The target, an archaeal DUF3892 domain-containing protein: MTDKWADYLISAVKYNEKKYHIIKVRSHEDIGDKVGPSFEESRKTVVSNLKKGKTYCTIIMKEKWTKGAPIKIVQINGKEFIKTYSNNKEEDNLGELQEL

The starting antibody Fv: VH: QVQLKESGPGLVAPSQSLSITCTVSGFSLTDYAVHWVRQPPGKGLEWLGVIEDGGNKVYNSALMSRLSINRDNSKSQVFLKLNSLQTDDTAIYYCARDKRPHPLVFAYWGQGTLVTVSA VL: DIQMTQSPASLSASVGETVTITCRASENVYLRLAWYQHKQGKSPQLLVYNTDKLAEGVPSRFSGSGSGTQFSLKINSLQPEDFGSYYCQHDYGERLTFGGGTKLEIK

In silico complex, binder last:
């Protein structure tokens, strides 16, 4: 089958009130030829999985699920953030996703 | 069949710019990240940077003021440009494709092209 | 940036021996560590990713282990085709670095 985009895919995000910290995400297992059923998981779980070598990318629904960008851990001033790109801000940022 | 092939100038003078083309086949540049790695003579491998499938770029922090990576998806080509060459930029230059689902691990490599920076 | 220090820098061993090459990271990279083989005149080849996962087609005499800042590549029953250089590489964060390499010479 086709190579999967990542081990897990994130379709939506809930930030804290000030929008600098992720509380939880809506995730899916990448099954290769389709996006698996959704489940919610905490920021802590996402970070733990990334550290264990699991990979994540964002996905966006247009006419069909479309691959977004890889999610990385970025350290800024000794703190860990999860981002799709580095912007030197001390905040999580998964780009343009649906808010939970 | 996944293939990558580097094409470069061979010999370049100091202070000039280096341009290397990585031509790929067997996959689309919009689906996979392509990395650049070099090896100076007698030394180890050095990662230079990446252009991700979505077009985002990340560069080696020591080289980022001199380095750029671009691509032409319709021609299946990735370009490396390194400005203000010095003799210690002499190296074999490789392009490499990721191992999905691991975008920072390199499963496929080009054969490499030697670039010598000499007066 | 995270520095990767490999040891030994060079190593000689006989066919049939077991060797271990080590890699130390200046910061915790958790399990995000790969190993490559690079023979003179050829392109690098992926051996191990995510610390202990063998790449497709790599003989089972190769194995990786470790976590955090300390990692090892073990080659059991060394074969003549195993000579060459070996590099570790972390992929924690957005930038990656290679170790300085270990040159393995077969007696």
């Amino acid at each position: 089958m086709t190579d999967k985009w990542a081990d897990y895919l994130i379709s939506a995000v809930k930030y804290n009130e000030k929008k600098y910290h992720i509380i939880k995400v809506r995730s899916h297992e990448d099954i290769g030829d389709k996006v698996g059923p959704s489940f919610e998981e905490s920021r802590k779980t996402v970070v733990s999985n990334l550290k264990k070598g699991k990979t994540y990318c964002t996905i966006i629904m247009k006419e069909k699920w479309t691959k977004g960008a890889p999610i990385k851990i970025v350290q800024i001033n000794g703190k860990e953030f999860i981002k799709t790109y580095s912007n030197n801000k001390e905040e999580d940022n998964l780009g343009e996703l649906q808010e939970l | 069949q996944v293939q990558l092939k580097e094409s470069g100038p061979g010999l370049v003078a100091p202070s000039q710019s280096l341009s290397i083309t990585c031509t790929v086949s067997g996959f689309s540049l919009t689906d996979y990240a392509v990395h650049w790695v070099r090896q100076p003579p007698g030394k180890g491998l050095e990662w230079l940077g990446v252009i991700e499938d979505g077009g985002n770029k990340v560069y080696n922090s020591a080289l980022m003021s001199r380095l750029s990576i671009n691509r032409d998806n319709s021609k299946s080509q990735v370009f490396l440009k390194l400005n203000s060459l010095q003799t210690d930029d002499t190296a074999i230059y490789y392009c490499a494709r990721d191992k999905r689902p691991h975008p920072l691990v390199f499963a496929y490599w080009g054969q490499g092209t030697l670039v010598t920076v000499s007066a | 940036d995270i520095q990767m220090t490999q040891s030994p820098a060079s190593l000689s061993a006989s066919v049939g021996e077991t060797v271990t090459i080590t890699c130390r990271a200046s910061e915790n990279v958790y399990l995000r560590l790969a190993w490559y083989q690079h023979k003179q005149g050829k392109s690098p080849q992926l051996l191990v990713y995510n610390t202990d996962k063998l790449a497709e087609g790599v003989p089972s005499r190769f194995s990786g282990s470790g976590s955090g800042t300390q990692f090892s590549l073990k080659i059991n029953s060394l074969q003549p085709e195993d000579f060459g250089s070996y590099y570790c590489q972390h992929d924690y964060g957005e930038r990656l670095t290679f170790g300085g390499g270990t040159k393995l010479e077969i007696k």

Residues are numbered sequentially along each chain. The target site includes a loop carrying Asp3 and Trp5, a helix end at Leu50 to Lys52, and strands bearing Lys67, Lys72, Ile73, Gln75 and Glu80. Every structure and binding effect here is predicted by computation, not measured. The reference is the best design so far, initially the starting antibody.

Problem. What would you expect if light-chain Leu31Val and Tyr92Trp were applied together?

Solution. Expect stronger binding, probably. In CDR-L1, Val31 still rests against target Lys52 but loses leucine's backbone hydrogen bond to target Lys51. In CDR-L3, Trp92 gives up tyrosine's hydrogen bonds to target Gln75 and Glu80, keeps touching Ile73 and reaches Lys51. The broader ring may bridge helix and strand better, though neither substitution is tested alone. Both enter the reference.

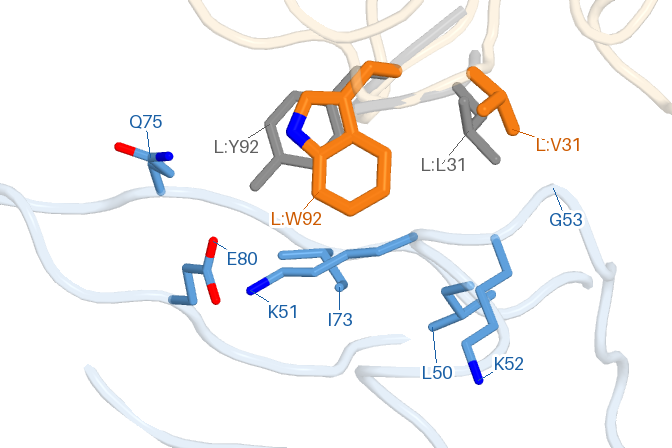
Light-chain Tyr92Trp and Leu31Val, with old side chains gray, new ones orange, and target residues including Lys51, Lys52 and Ile73 blue. These views use one predicted model apiece and draw its polar contacts as dashes; some don't hold up in repeat predictions, and the text doesn't count them.

Problem. Imagine the reference with heavy-chain Asp53Leu and light-chain Arg32Asn. How would its affinity compare?

Solution. Predicted affinity is lower. Leu53 replaces a salt bridge to target Lys67 with simple packing, while the shorter Asn32 loses arginine's hydrogen bond to the backbone of target Leu50. Either polar loss could be responsible, and the reference stays.

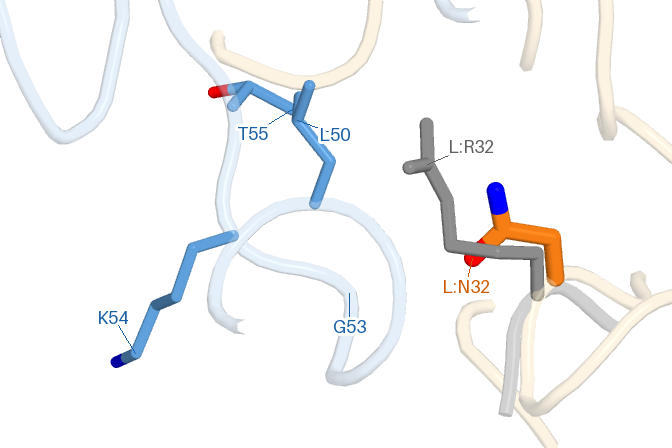
Light-chain Arg32Asn beside target Leu50, Gly53 and Lys54.

Problem. Which binds more tightly, the reference or a design with heavy-chain Asn56Ala and light-chain Asn50Ser?

Solution. The reference does, by a wide predicted margin. Ala56 loses a faint contact with target Thr84 and Tyr85. Asn50 lies against target Gly53 and hydrogen-bonds to its backbone, whereas serine only grazes it. Serine may be too short, but the two effects cannot be separated.

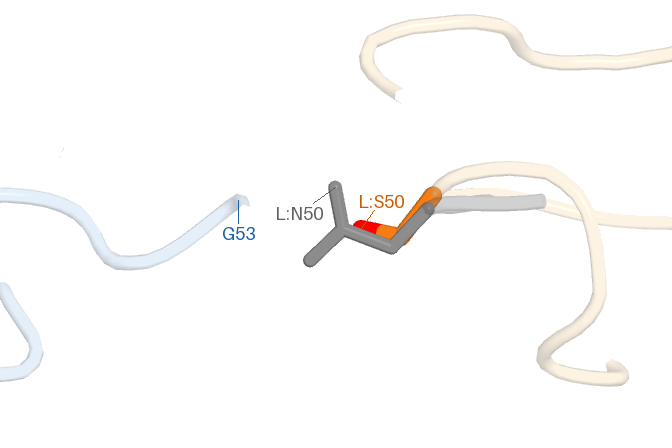
Light-chain Asn50Ser beside target Gly53.

Problem. Would heavy-chain Arg100Thr be a step backward?

Solution. Yes, modelled binding worsens. This CDR-H3 arginine lies along target Asp3 and Trp5, while threonine hardly reaches Asp3 and Lys4. A long, positive side chain plausibly suits this acidic and aromatic patch, so arginine stays.

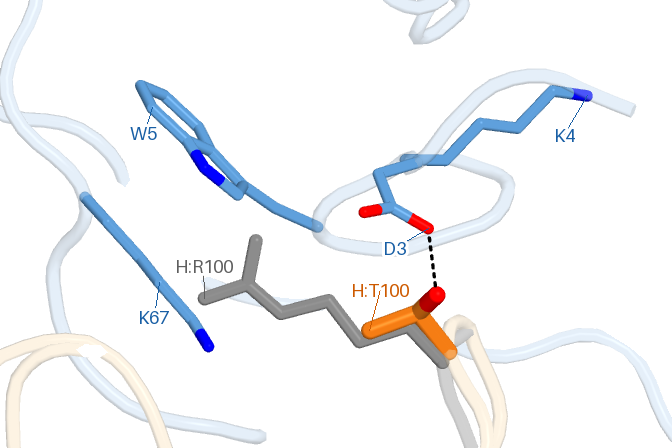
Heavy-chain Arg100Thr near target Asp3, Lys4 and Trp5.

Problem. How would you characterise the impact of light-chain Gly93Tyr on the bound state?

Solution. It is predicted to be stabilised. Glycine merely brushes target Ile73. Tyrosine fits against target Ile73, Gln75 and Glu80 and hydrogen-bonds to the latter two, the former partners of light-chain Tyr92. Its ring probably fills vacant space while its hydroxyl serves the polar groups.

Elsewhere, heavy-chain Asn56 and light-chain Arg32 gain hydrogen bonds to the target backbone at Thr84 and Lys54 respectively, and light-chain Glu94 forms a salt bridge with target Lys72. Tyr93 joins the reference.

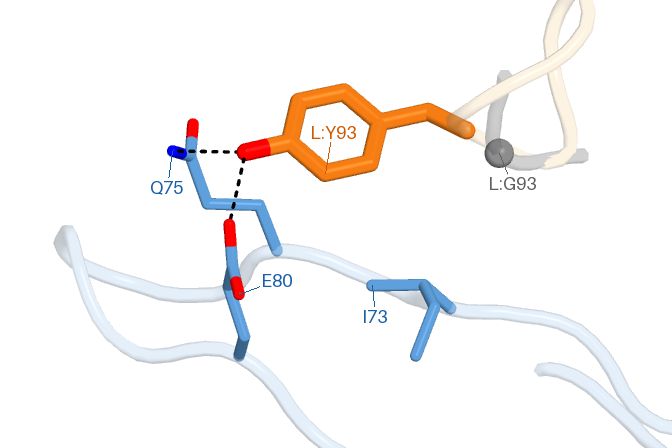
Light-chain Gly93Tyr with target Ile73, Gln75 and Glu80.

Problem. Is light-chain Tyr93Ala an upgrade?

Solution. No, a predicted downgrade. Alanine holds none of tyrosine's contacts, and the hydrogen bonds to target Thr84 and Lys54 disappear too. A methyl group apparently cannot span the gap, and tyrosine may also steady other parts of the interface. It is retained.

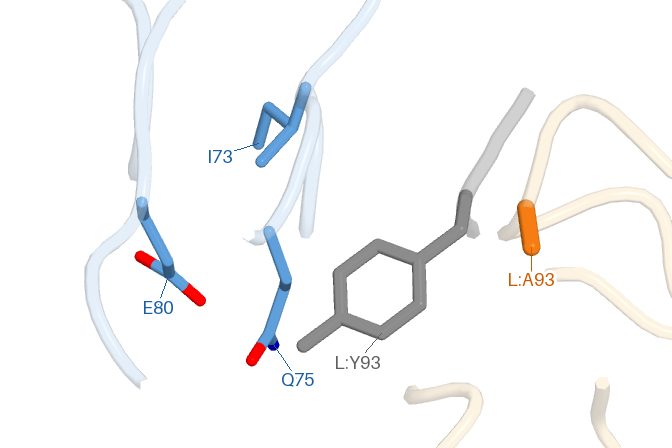
Light-chain Tyr93Ala with target Ile73, Gln75 and Glu80.

Problem. What would you expect from heavy-chain Arg100His and His102Ile together?

Solution. Expect weaker binding, likely. Position 100 shifts from target Asp3 to Trp5 and Lys67, and Ile102 keeps little of histidine's contact with target Thr55. Between them, heavy-chain Pro101 loses target Lys4. CDR-H3 seems to fit less well, through either substitution or both, and neither is kept.

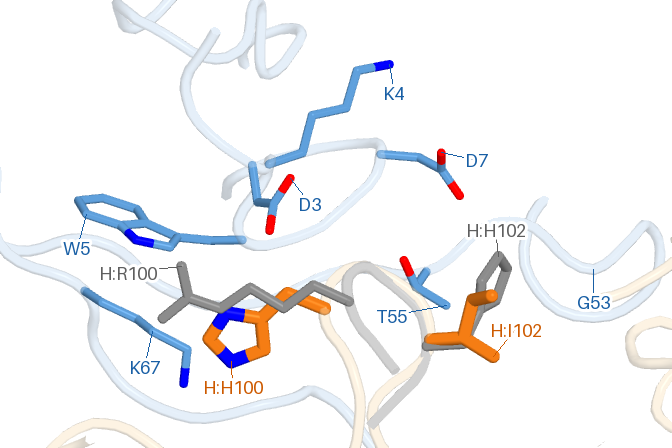
Heavy-chain Arg100His and His102Ile near target Asp3, Trp5, Thr55 and Lys67.

Problem. Imagine a design differing from the reference only by heavy-chain Asp53Arg and His102Leu. How would its affinity compare?

Solution. Computed affinity is far lower. Arg53 reaches target Pro70 and hydrogen-bonds to the Gly68 backbone, but forfeits the salt bridge and brings a positive charge near target Lys67. Leu102, like isoleucine, scarcely meets target Thr55. Charge reversal is a plausible cause, although leucine may share the blame. Both are dropped.

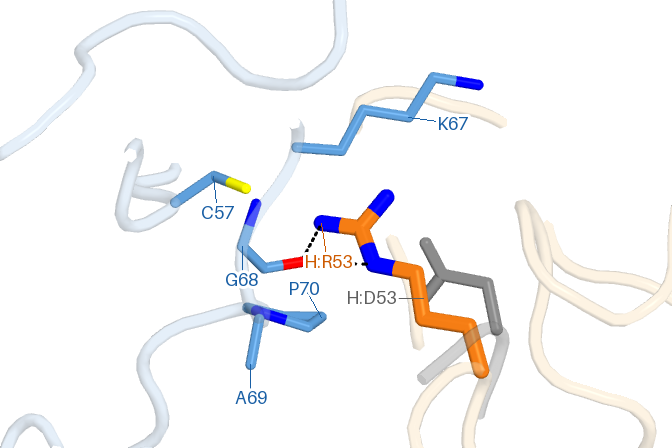
Heavy-chain Asp53Arg near target Lys67, Gly68 and Pro70.

Problem. Compare the light-chain Tyr30Asp design with the reference: which binds more tightly?

Solution. The reference is predicted to, by far. Tyr30 leans against target Lys51, whereas the aspartate cannot be placed reliably. An acid near lysine sounds attractive, but a ring covering the lysine's hydrocarbon stem may matter more. The uncertain geometry leaves that explanation tentative.

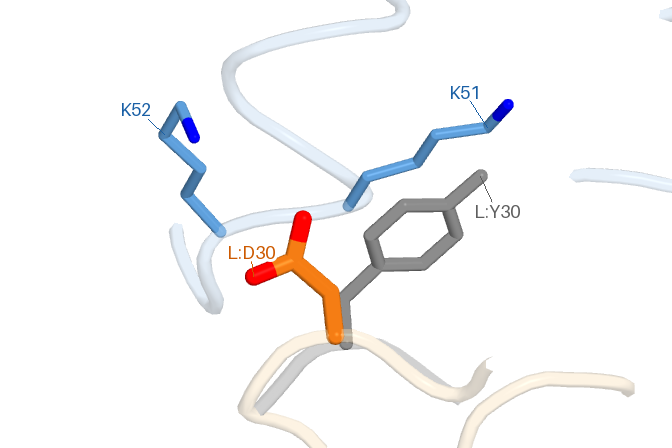
Light-chain Tyr30Asp with target Lys51 and Lys52.

Problem. Would light-chain Leu96Pro be a step backward?

Solution. No, a predicted step forward. Neither residue makes lasting contact with the target, and light-chain Glu94 loses its salt bridge to target Lys72, so the contacts do not explain the gain. Proline restricts the backbone and might favour a useful CDR-L3 shape. It is carried forward.

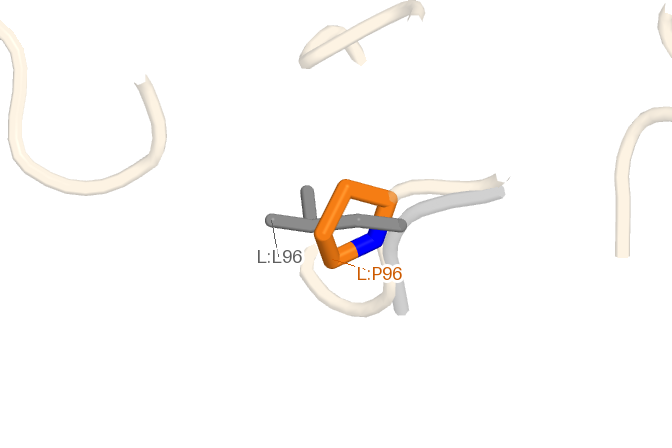
Light-chain Leu96Pro, with no target residue near enough to draw.

Problem. How do light-chain Arg32Val and Glu94Phe together affect the bound state?

Solution. It is strongly destabilised in the model. Valine cannot supply arginine's hydrogen bonds to the backbone of target Leu50 and Lys54. Phe94 touches target Lys72, Thr84, Tyr85 and Ser86, but loses glutamate's backbone pairing with Ile73 and hydrogen bond to Ser86. Heavy-chain Glu52 also loses its salt bridge to target Lys72. Added hydrophobic contact seems a poor exchange for these polar links, and the pair is discarded.

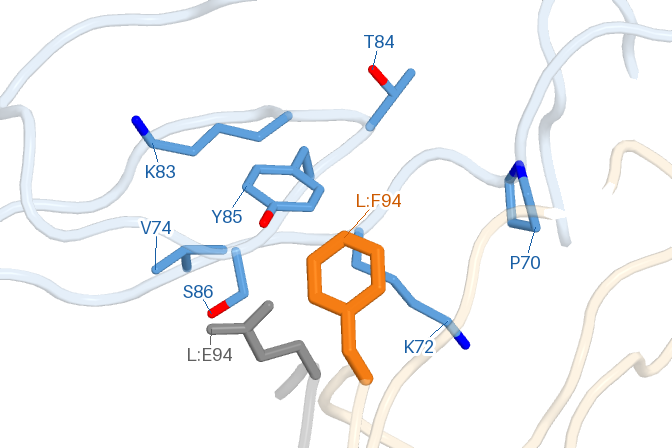
Light-chain Glu94Phe near target Lys72, Thr84, Tyr85 and Ser86.

Problem. Is heavy-chain Tyr32Lys combined with light-chain Tyr30Asp an upgrade?

Solution. No, a large predicted downgrade. In the reference, Tyr32 hydrogen-bonds to target Asp3 and Tyr30 covers target Lys51. The placement of both replacements is uncertain. Tyr30Asp is already very damaging alone, so this rejected design says little about Lys32 itself.

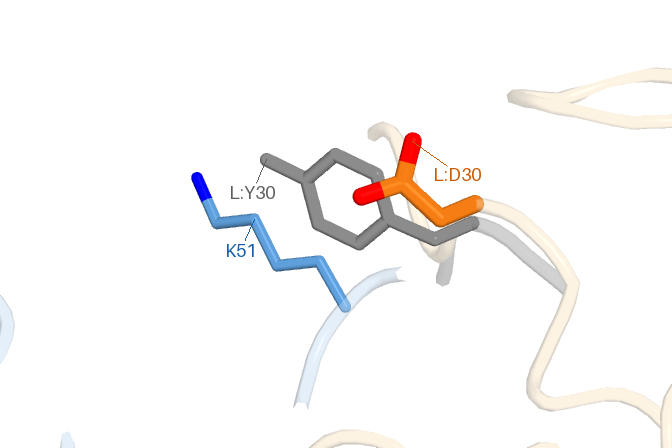
Light-chain Tyr30Asp beside target Lys51.

Problem. What would you expect if light-chain Glu94Arg were applied?

Solution. Expect much weaker binding. Glu94 nestles against target Lys72 and Val74 and hydrogen-bonds with Ile73 and Ser86, while arginine only skims Ser86. Several heavy-chain contacts go as well. A longer, positive side chain beside target Lys72 may push the loop off the strand, so glutamate stays.

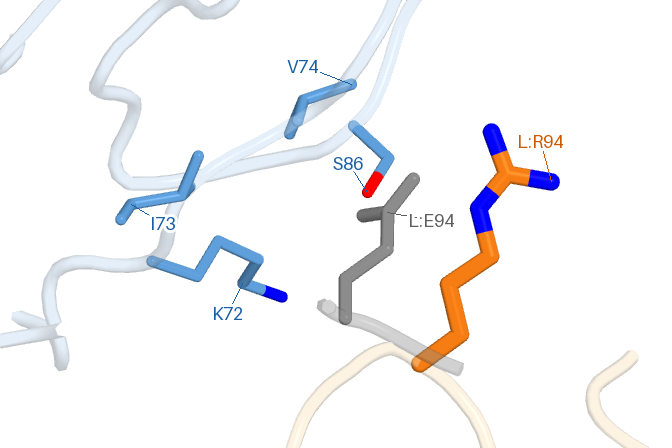
Light-chain Glu94Arg with target Lys72, Ile73, Val74 and Ser86.

Problem. Imagine the reference with only light-chain Val31Ile added. How would its affinity compare?

Solution. Predicted affinity is comparable. Both branched side chains contact target Lys52, so the extra carbon appears to add little. Heavy-chain Pro103 loses contact with target Pro70 at no evident net cost. Valine remains.

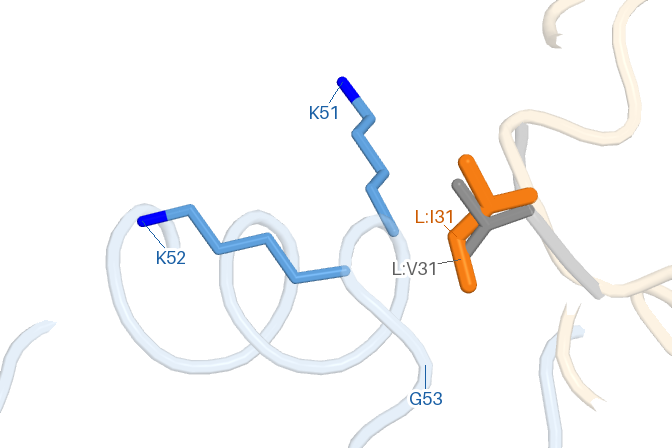
Light-chain Val31Ile near target Lys51, Lys52 and Gly53.

Problem. Which binds more tightly, the light-chain Glu27His design or the reference?

Solution. Neither; the predictions look equivalent. Glutamate hydrogen-bonds to target Gln75, which histidine hardly touches. That bond seems dispensable, perhaps because light-chain Tyr93 also engages the same glutamine. The reference is unchanged.

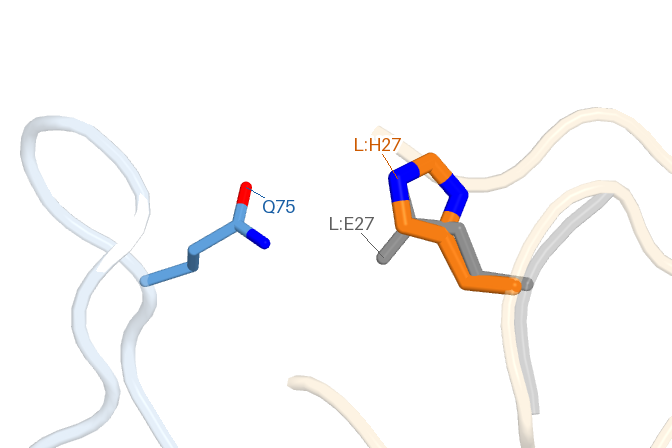
Light-chain Glu27His beside target Gln75.

The best design overall carries light-chain Leu31Val, Tyr92Trp, Gly93Tyr and Leu96Pro. It is predicted to bind far better than the start, and its interface is modelled with confidence.

Its sequence: VH: QVQLKESGPGLVAPSQSLSITCTVSGFSLTDYAVHWVRQPPGKGLEWLGVIEDGGNKVYNSALMSRLSINRDNSKSQVFLKLNSLQTDDTAIYYCARDKRPHPLVFAYWGQGTLVTVSA VL: DIQMTQSPASLSASVGETVTITCRASENVYVRLAWYQHKQGKSPQLLVYNTDKLAEGVPSRFSGSGSGTQFSLKINSLQPEDFGSYYCQHDWYERPTFGGGTKLEIK

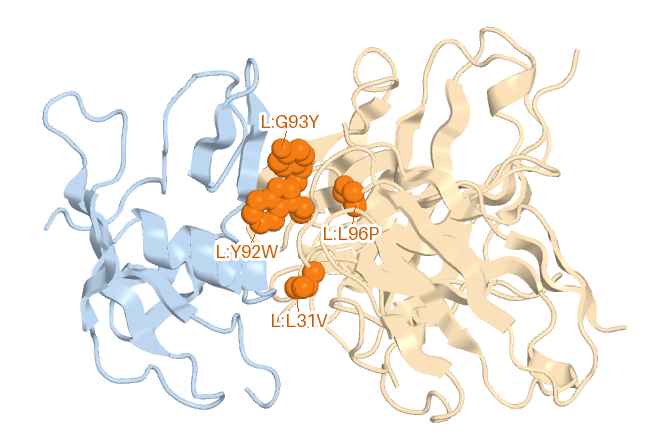
The final complex, with the target pale blue, the binder pale orange, and side chains differing from the start as orange spheres.

Against this target, the predictions favour aromatic side chains across the helix end and neighbouring strands: light-chain Tyr30 on target Lys51, Trp92 between target Lys51 and Ile73, and Tyr93 reaching target Gln75 and Glu80. The evidence for Trp92 comes only from a pair of substitutions. They also favour glutamate at light-chain 94 and proline at 96, while light-chain 31 accepts valine or isoleucine and 27 tolerates histidine.

In the heavy chain, the predictions favour a long arginine at 100 against target Asp3 and Trp5. Paired substitutions suggest, less firmly, keeping heavy-chain Asp53 for target Lys67, heavy-chain His102 for target Thr55, and light-chain Arg32 and Asn50 as hydrogen-bond partners for the target backbone. They disfavour placing positive charges beside target Lys67 or Lys72, shrinking the contacting tyrosines, and trading polar links for hydrophobic side chains.